# Antibody variants against a Paenibacillus acyl carrier protein

The starting design was an antibody Fv modelled on a largely helical patch of its target, an acyl carrier protein from Paenibacillus.

Target sequence: MDNELKQKVIEIVMTVTKLEKTPAEQEILPIDSFASVAIIVKLEDDFSIMFDDKDLVLDNFLSIGSIVNMVTEKKSLVS

Starting design: VH: QVQLQQSGPRLVRPSQTLSLTCAISGDSVSDAGIFWNWIRQSPSRGLEWLGYTFYFGSWINDYAVSVKSRITVNPDTSRNQFTLQLNSVTPEDTALYYCARTLPLTDKDYWGQGTLVTVSS VL: QSALTQPASVSGSPGQSITISCTGTSSDIGNYPYVSWYQQHPDKAPKVLLYYVSNRASGVSSRFSGSKSGNTASLTISGLQAEDQADYHCSSINDKGHAVFGGGTKLTVL

The two are predicted to dock like this:
Amino acid sequence: MDNELKQKVIEIVMTVTKLEKTPAEQEILPIDSFASVAIIVKLEDDFSIMFDDKDLVLDNFLSIGSIVNMVTEKKSLVS
Amino acid sequence: QVQLQQSGPRLVRPSQTLSLTCAISGDSVSDAGIFWNWIRQSPSRGLEWLGYTFYFGSWINDYAVSVKSRITVNPDTSRNQFTLQLNSVTPEDTALYYCARTLPLTDKDYWGQGTLVTVSS
Amino acid sequence: QSALTQPASVSGSPGQSITISCTGTSSDIGNYPYVSWYQQHPDKAPKVLLYYVSNRASGVSSRFSGSKSGNTASLTISGLQAEDQADYHCSSINDKGHAVFGGGTKLTVL
């Protein structure tokens, strides 16, 4: 797992939410649907990736670990 | 080009339901993560967000607290449009109503032309 | 009552700079980066000028700039021009994911 990528994901999540502590990697994020879409927009912009419509379901973005996996998969397809 | 075209009545009587339609061209109402909003404007309250619908694995709605008991926003994928229903209207619901397409943290906002709705006997 | 507070009006002369403030609670504006600014000319829909606090929308002049400190966001228009005469609205997204607006500011260019 790319530690630099994980840290960027954490930074995006913490910026969009008001969480005081970094959640554990598998912890379900306490966020609403608007925050989920905001995170996704920021991920696409910061990583220069685009998620497909089938990727865009809430279950794929429930935790830092889930988000890291989604970003990692999309970056590997671009490379 | 994304364009939003509004339609609906301009005069509604108190206690009736206000129904407005926003037709979409250049985009699809079912595009994932795109928020389809209703916003109104009056001299006394300025701009006021009423609610949205959007698709994200399923259809999701949320509504402003002030109207939550009376409002429904529905997509219509077959006609590529979305609608506002506001029940039990009063003269305080008189306003210029806009539909708007938004995406969080971007400048990708598109607004309809506005529909002035008067609630009066 | 608007969730965000803006001055009702401001004025300036051509070539001057003006600043419009937008203040709310931490839950409505202070905690989040969701500040947008809209310009609205008479009989037209609002048009986004700034989003994400300070990002200019496509095609918007660099004369428009935005910032946020604590619970107050600011729109600054430098080099004021006659066509800048309009209503200006701030907005944010609150802790419920709901859009909230200021009451609007009428800018007069004298």

Residues are numbered sequentially along each chain, not by an antibody scheme. Heavy F35, heavy P104, light Y34 and light I93 gathered around target F34, and light Y34 also hydrogen-bonded to the backbone of target V16. CDR-H3 lay along target V37, A38 and V41, with light Y52 against target K42. In CDR-H2, heavy F54 met target S33, while heavy F56 reached target V37, I40 and L56 to L58.

All structures and outcomes here were computed from predicted interfaces, and none was measured.

## 1. Heavy F54L

With heavy F54L in CDR-H2, the complex was predicted to form far more readily. The phenylalanine had rested on target S33, which the leucine only grazed. Elsewhere, the light G97 backbone gained a hydrogen bond to target D32, and heavy F56 left target V37. The smaller side chain may have let the Fv settle more favorably. This design became the incumbent.

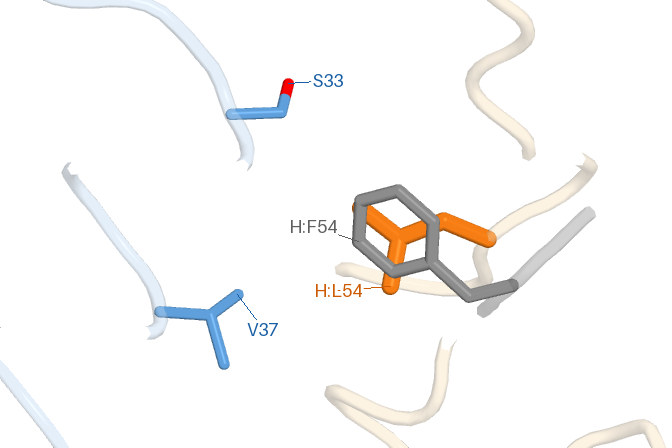
Heavy F54L beside target S33 and V37, with the old side chain in gray, the new one in orange and target residues in blue. Throughout, dashed lines are the polar contacts of just the one model drawn; the text goes by what most predictions agree on, which may be fewer bonds.

## 2. Heavy P104Y

Engineered into the incumbent's CDR-H3, heavy P104Y greatly loosened predicted binding. Proline had fitted against target F34, V37 and A38, whereas tyrosine kept only F34. Heavy L105 picked up target F34 and V37, but heavy L103 lost target V41. The large ring probably disturbed the loop's fit along the helix.

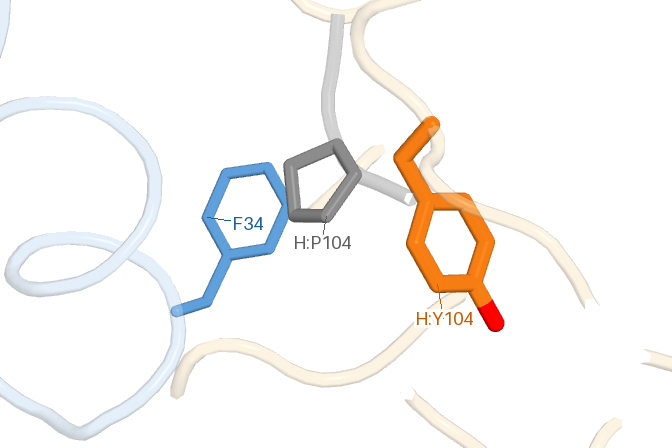
Heavy P104Y near target F34, with the old binder laid onto the new pose.

## 3. Heavy F35A

As a result of heavy F35A in CDR-H1, predicted affinity fell sharply. The ring had covered target F34 and V37, and the variant could not be placed reliably on the target. A methyl group was presumably too small to bury this hydrophobic surface.

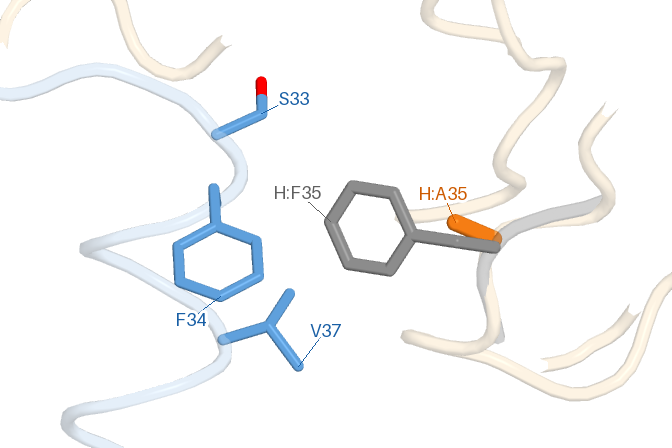
Heavy F35A near target S33, F34 and V37, with the variant laid onto the earlier pose.

## 4. Light Y32T and Y34L

In computed binding, light Y32T and Y34L in CDR-L1 made the design far inferior to the incumbent. Light Y32 had lain against target T17 and K18, while light Y34 had touched target F34 and V16 and hydrogen-bonded to the latter's backbone. Neither replacement held a consistent contact. Heavy F35 gained target S33 and heavy Y52 gained target F34, but light K68 came near the similarly charged target K18. The shorter side chains probably lacked reach, though the cost of each was not isolated.

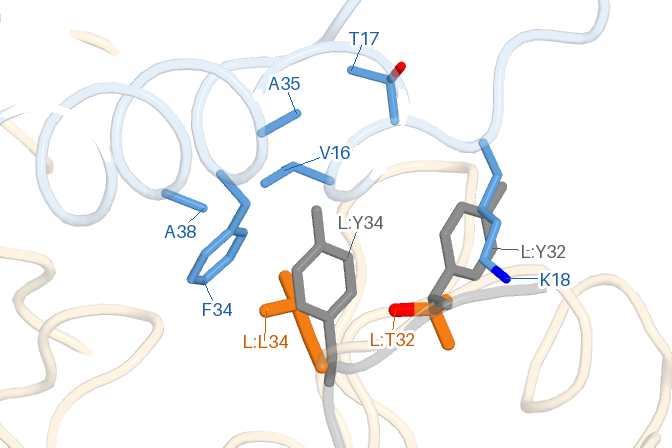
Light Y32T and Y34L with target V16, T17, K18 and F34.

## 5. Heavy F56L

Between the incumbent and the heavy F56L variant, the better predicted binder was the variant. This CDR-H2 position gave up target I40 and V57, kept L56 and L58, and added V37 along with a backbone-to-backbone hydrogen bond to target L58. Heavy L54 also reached target V37. Leucine, still hydrophobic but smaller, may have let the backbones approach. The new incumbent carried heavy F54L and F56L.

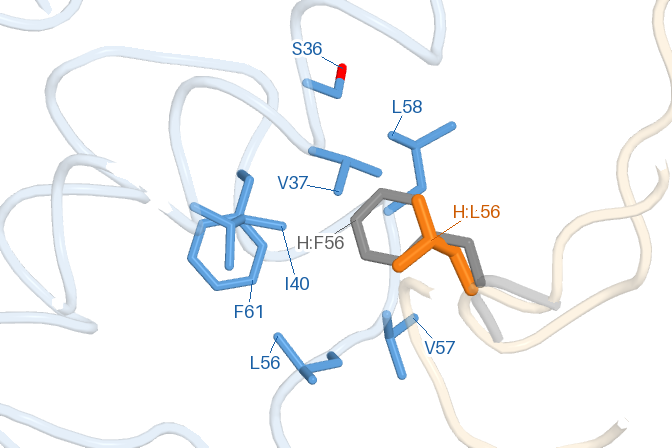
Heavy F56L among target V37, I40, L56, V57 and L58.

## 6. Heavy L54Q

Heavy L54Q greatly weakened predicted affinity. This CDR-H2 position traded nonpolar contact with target V37 for a hydrogen bond to target S33. An amide must shed water to enter an interface, and the new bond apparently did not repay that cost and the lost packing.

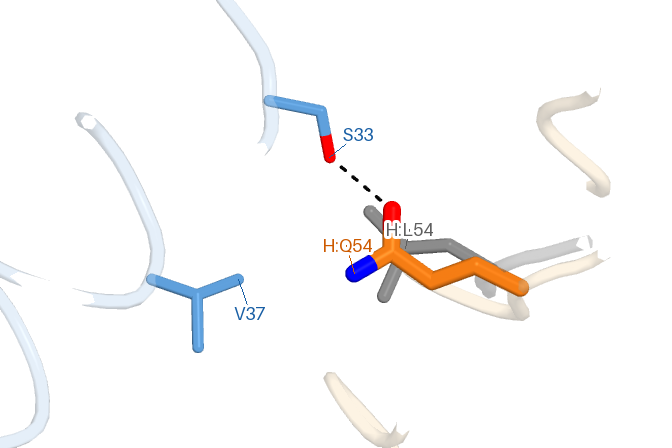
Heavy L54Q beside target S33 and V37.

## 7. Heavy A32L and L56W

With heavy A32L in CDR-H1 and L56W in CDR-H2, the complex was expected to form far less readily. Heavy A32 had sat against target D53 and L56, and heavy L56 against target V37, L56 and L58. No dependable pose emerged for the variant. Enlarging both side chains around target L56 may have crowded the site, but neither change could be blamed alone.

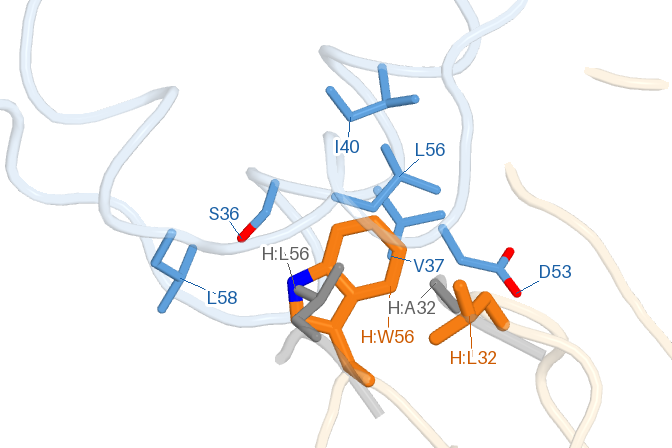
Heavy A32L and L56W with target V37, D53, L56 and L58.

## 8. Heavy L54F and light K96D

Introduced together, heavy L54F and light K96D loosened modelled binding severely, and the variant's placement was uncertain. Heavy L54 had contacted target V37, while light K96 in CDR-L3 had skimmed target D32. Phenylalanine had already fared worse than leucine at heavy 54, and aspartate at light 96 could repel target D32, although that change was not tested alone.

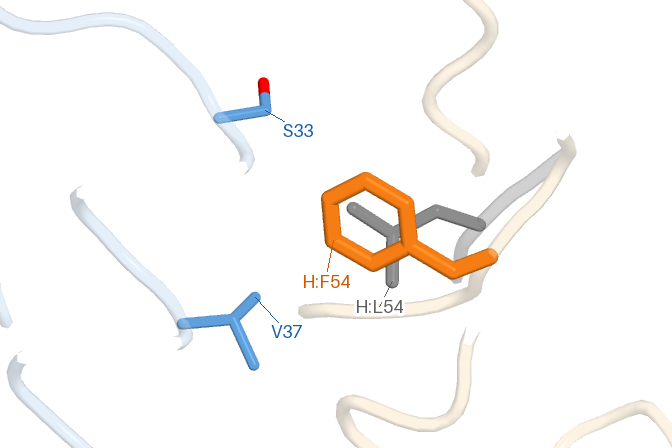
Heavy L54F near target S33 and V37, with the variant laid onto the earlier pose.

## 9. Heavy G57A

Following heavy G57A in CDR-H2, computed affinity dropped steeply. Glycine had only brushed target L56 and V57. Alanine pressed on V57, and light Y32 gained target K18, but heavy L56 lost its backbone bond to target L58, and heavy D31 and A32 parted from target D53. The loop probably needed glycine's small size or backbone freedom.

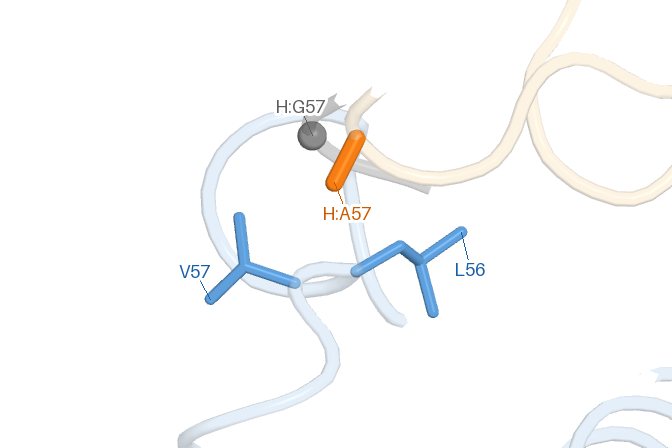
Heavy G57A beside target L56 and V57.

## 10. Heavy G33A and L105G

Heavy G33A in CDR-H1 and L105G in CDR-H3 made the design inferior to the incumbent in predicted binding. Alanine firmed up a marginal contact with target V37, while removing the leucine side chain ended its contact with target A38. That loss may have outweighed the gain, but the effects were not separated.

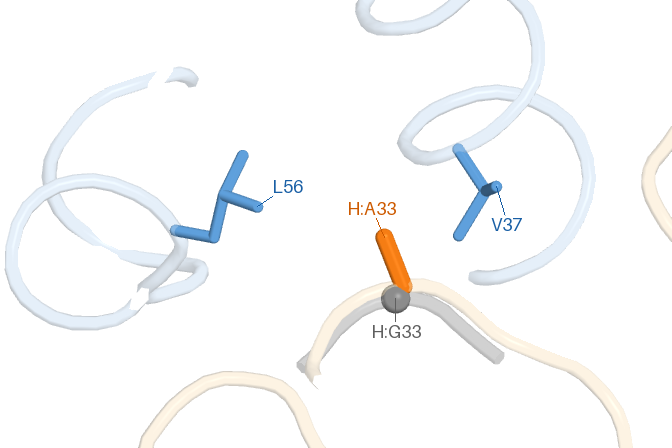
Heavy G33A near target V37 and L56.

## 11. Heavy D31S

Of the incumbent and the heavy D31S variant, neither was clearly the better predicted binder. The CDR-H1 aspartate had sat near the negatively charged target D53, and serine made no lasting contact. Any repulsion there was presumably weak, perhaps screened by water. The change was not kept.

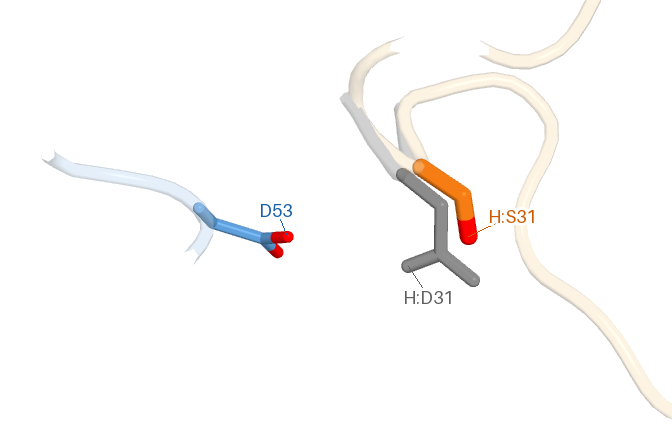
Heavy D31S near target D53.

## 12. Light N31G

Light N31G in CDR-L1 left predicted affinity about as it was. Both residues only grazed target K18, suggesting a peripheral position. Heavy L105 gained target K42, light Y32 gained target K18 and light Y34 gained target A38, yet these contacts brought no clear benefit, and the incumbent stayed.

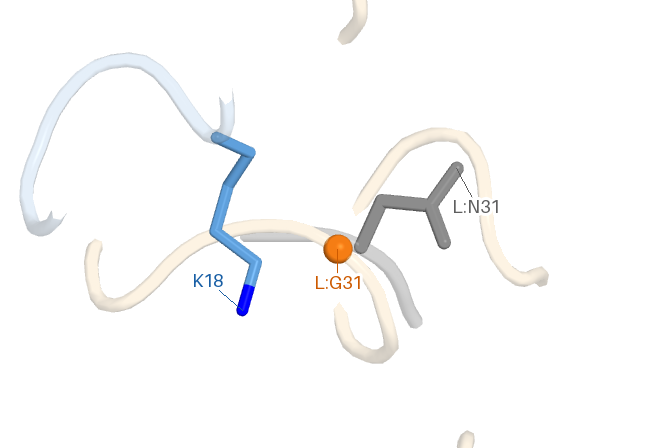
Light N31G beside target K18.

## 13. Heavy P104E and light I93V

Given heavy P104E in CDR-H3 and light I93V in CDR-L3, the complex was predicted to form much less readily. Both original residues had touched target F34, with the proline also covering V37 and A38. The variant had no trustworthy pose. Putting a charge against that nonpolar patch was a plausible cause, though this design alone could not show it.

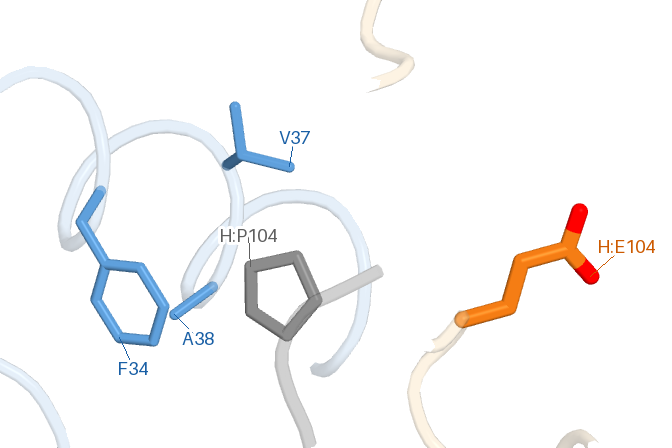
Heavy P104E near target F34, V37 and A38, with the variant laid onto the earlier pose.

## 14. Heavy A32I

Built into the incumbent's CDR-H1, heavy A32I greatly loosened computed binding. Isoleucine still met target D53 and L56, but heavy L56 lost its packing against target L56 and its backbone bond to target L58. Heavy D31 also left target D53. The branched side chain seemed to displace the neighboring CDR-H2 loop.

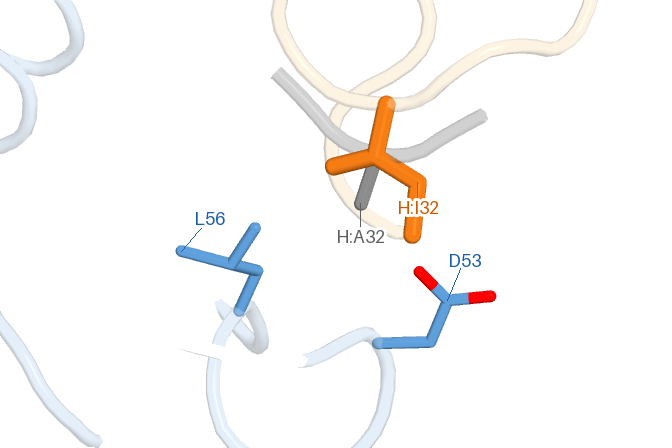
Heavy A32I beside target D53 and L56.

## 15. Heavy Y52R

After heavy Y52R in CDR-H2, predicted affinity held roughly steady. Tyrosine had made glancing contact with target S33 and F34. Arginine hydrogen-bonded to S33, as did heavy D62, and light Y32 gained target K18. The new bonds may merely have replaced bonds to water. The incumbent was retained.

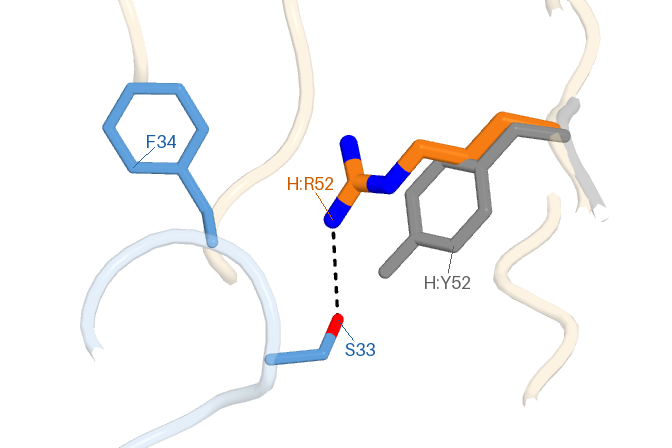
Heavy Y52R near target S33 and F34.

## 16. Heavy D109V and light I93V

In modelled binding, heavy D109V in CDR-H3 and light I93V in CDR-L3 made the design superior to the incumbent. Heavy 109 had no persistent target contact before or after, and light 93 stayed against target F34. Elsewhere, heavy I60 gained target S33 and light N31 gained target K18. Contacts at the changed positions did not explain the gain, and neither change could be credited alone. Both were carried forward. The tolerance of light V93 here pointed to heavy P104E as the likelier problem in design 13.

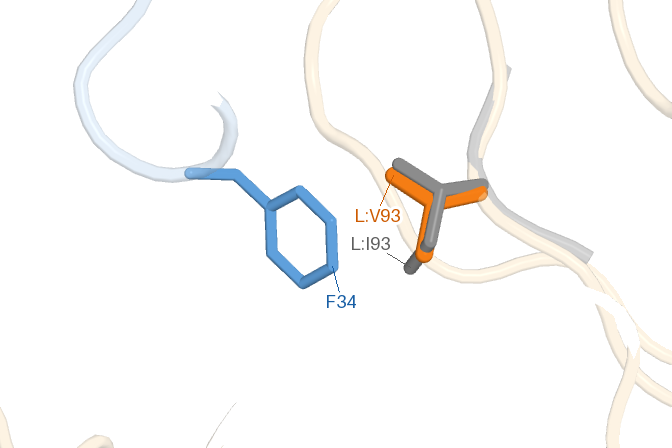
Light I93V beside target F34.

## 17. Heavy I60S

Comparing the incumbent with the heavy I60S variant, the better predicted binder was the incumbent. The CDR-H2 isoleucine had leaned on target S33, which serine scarcely reached. Heavy L56 lost its backbone bond to target L58, and light Y34 its packing against target V16. The larger side chain may have helped brace the whole pose.

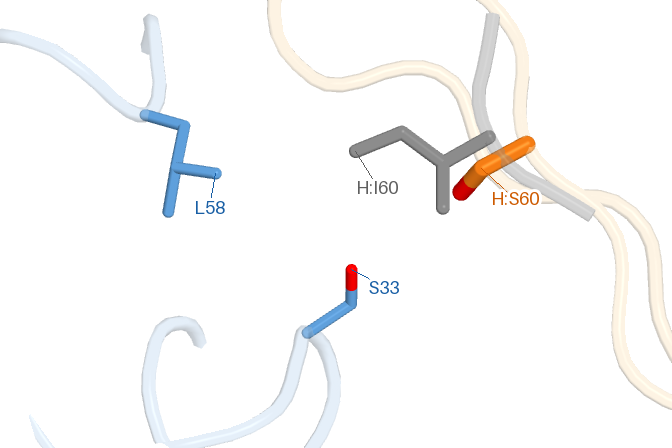
Heavy I60S with target S33 and L58.

## 18. Heavy Y52W

Heavy Y52W in CDR-H2 left expected affinity essentially unchanged. Tryptophan kept tyrosine's faint contact with target S33 but not with F34, and light Y34 stopped packing against target V16. With tyrosine, arginine and tryptophan faring alike, this position appeared tolerant of large side chains. The change was not kept.

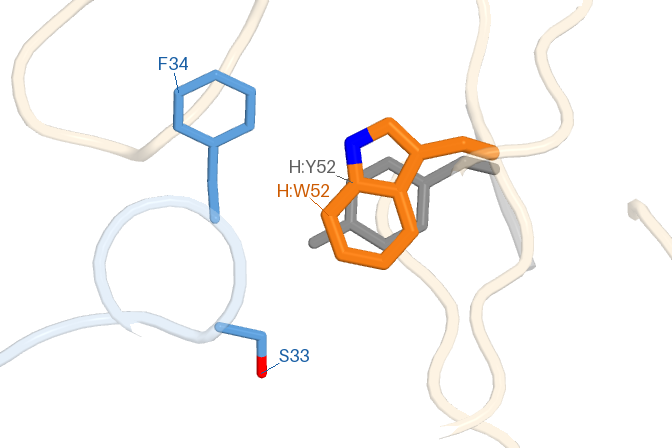
Heavy Y52W near target S33 and F34.

## The final design

Design 16 was the best overall, combining heavy F54L, F56L and D109V with light I93V. It was predicted to bind far better than the start, and its interface was modelled with confidence.

Final sequence: VH: QVQLQQSGPRLVRPSQTLSLTCAISGDSVSDAGIFWNWIRQSPSRGLEWLGYTLYLGSWINDYAVSVKSRITVNPDTSRNQFTLQLNSVTPEDTALYYCARTLPLTDKVYWGQGTLVTVSS VL: QSALTQPASVSGSPGQSITISCTGTSSDIGNYPYVSWYQQHPDKAPKVLLYYVSNRASGVSSRFSGSKSGNTASLTISGLQAEDQADYHCSSVNDKGHAVFGGGTKLTVL

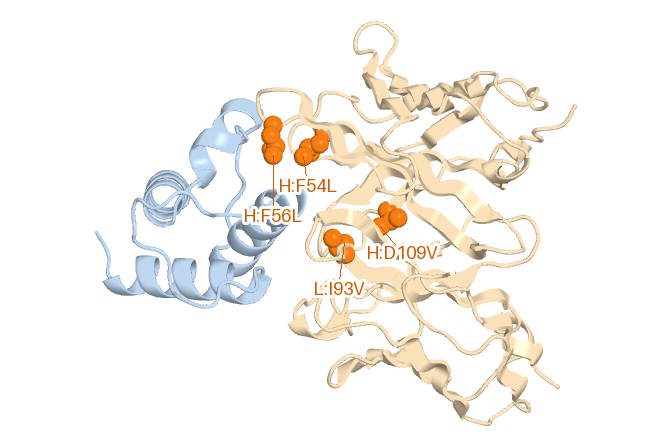
The final complex, with the target in pale blue, the binder in pale orange and side chains that differ from the start as orange spheres.

## What this target wants

The predictions favored a close nonpolar fit around target F34, V37 and A38: an aromatic ring at heavy 35, proline at heavy 104 flanked by leucines, and a branched aliphatic residue at light 93. They also favored keeping the tyrosine pair at light 32 and 34, which reached target K18 and the backbone of target V16.

In CDR-H2, leucine was preferred to phenylalanine at heavy 54 and 56, and isoleucine to serine at heavy 60. Alanine at heavy 32 and glycine at heavy 57 appeared to leave room for the backbone bond between heavy L56 and target L58. Heavy 31, heavy 52 and light 31 tolerated the replacements tried.

The predictions argued against extra bulk near target L56, a polar side chain at heavy 54, a large or probably a charged one at heavy 104, and trimming away the side chains that covered the hydrophobic patch. Added hydrogen bonds to target S33 brought no predicted gain.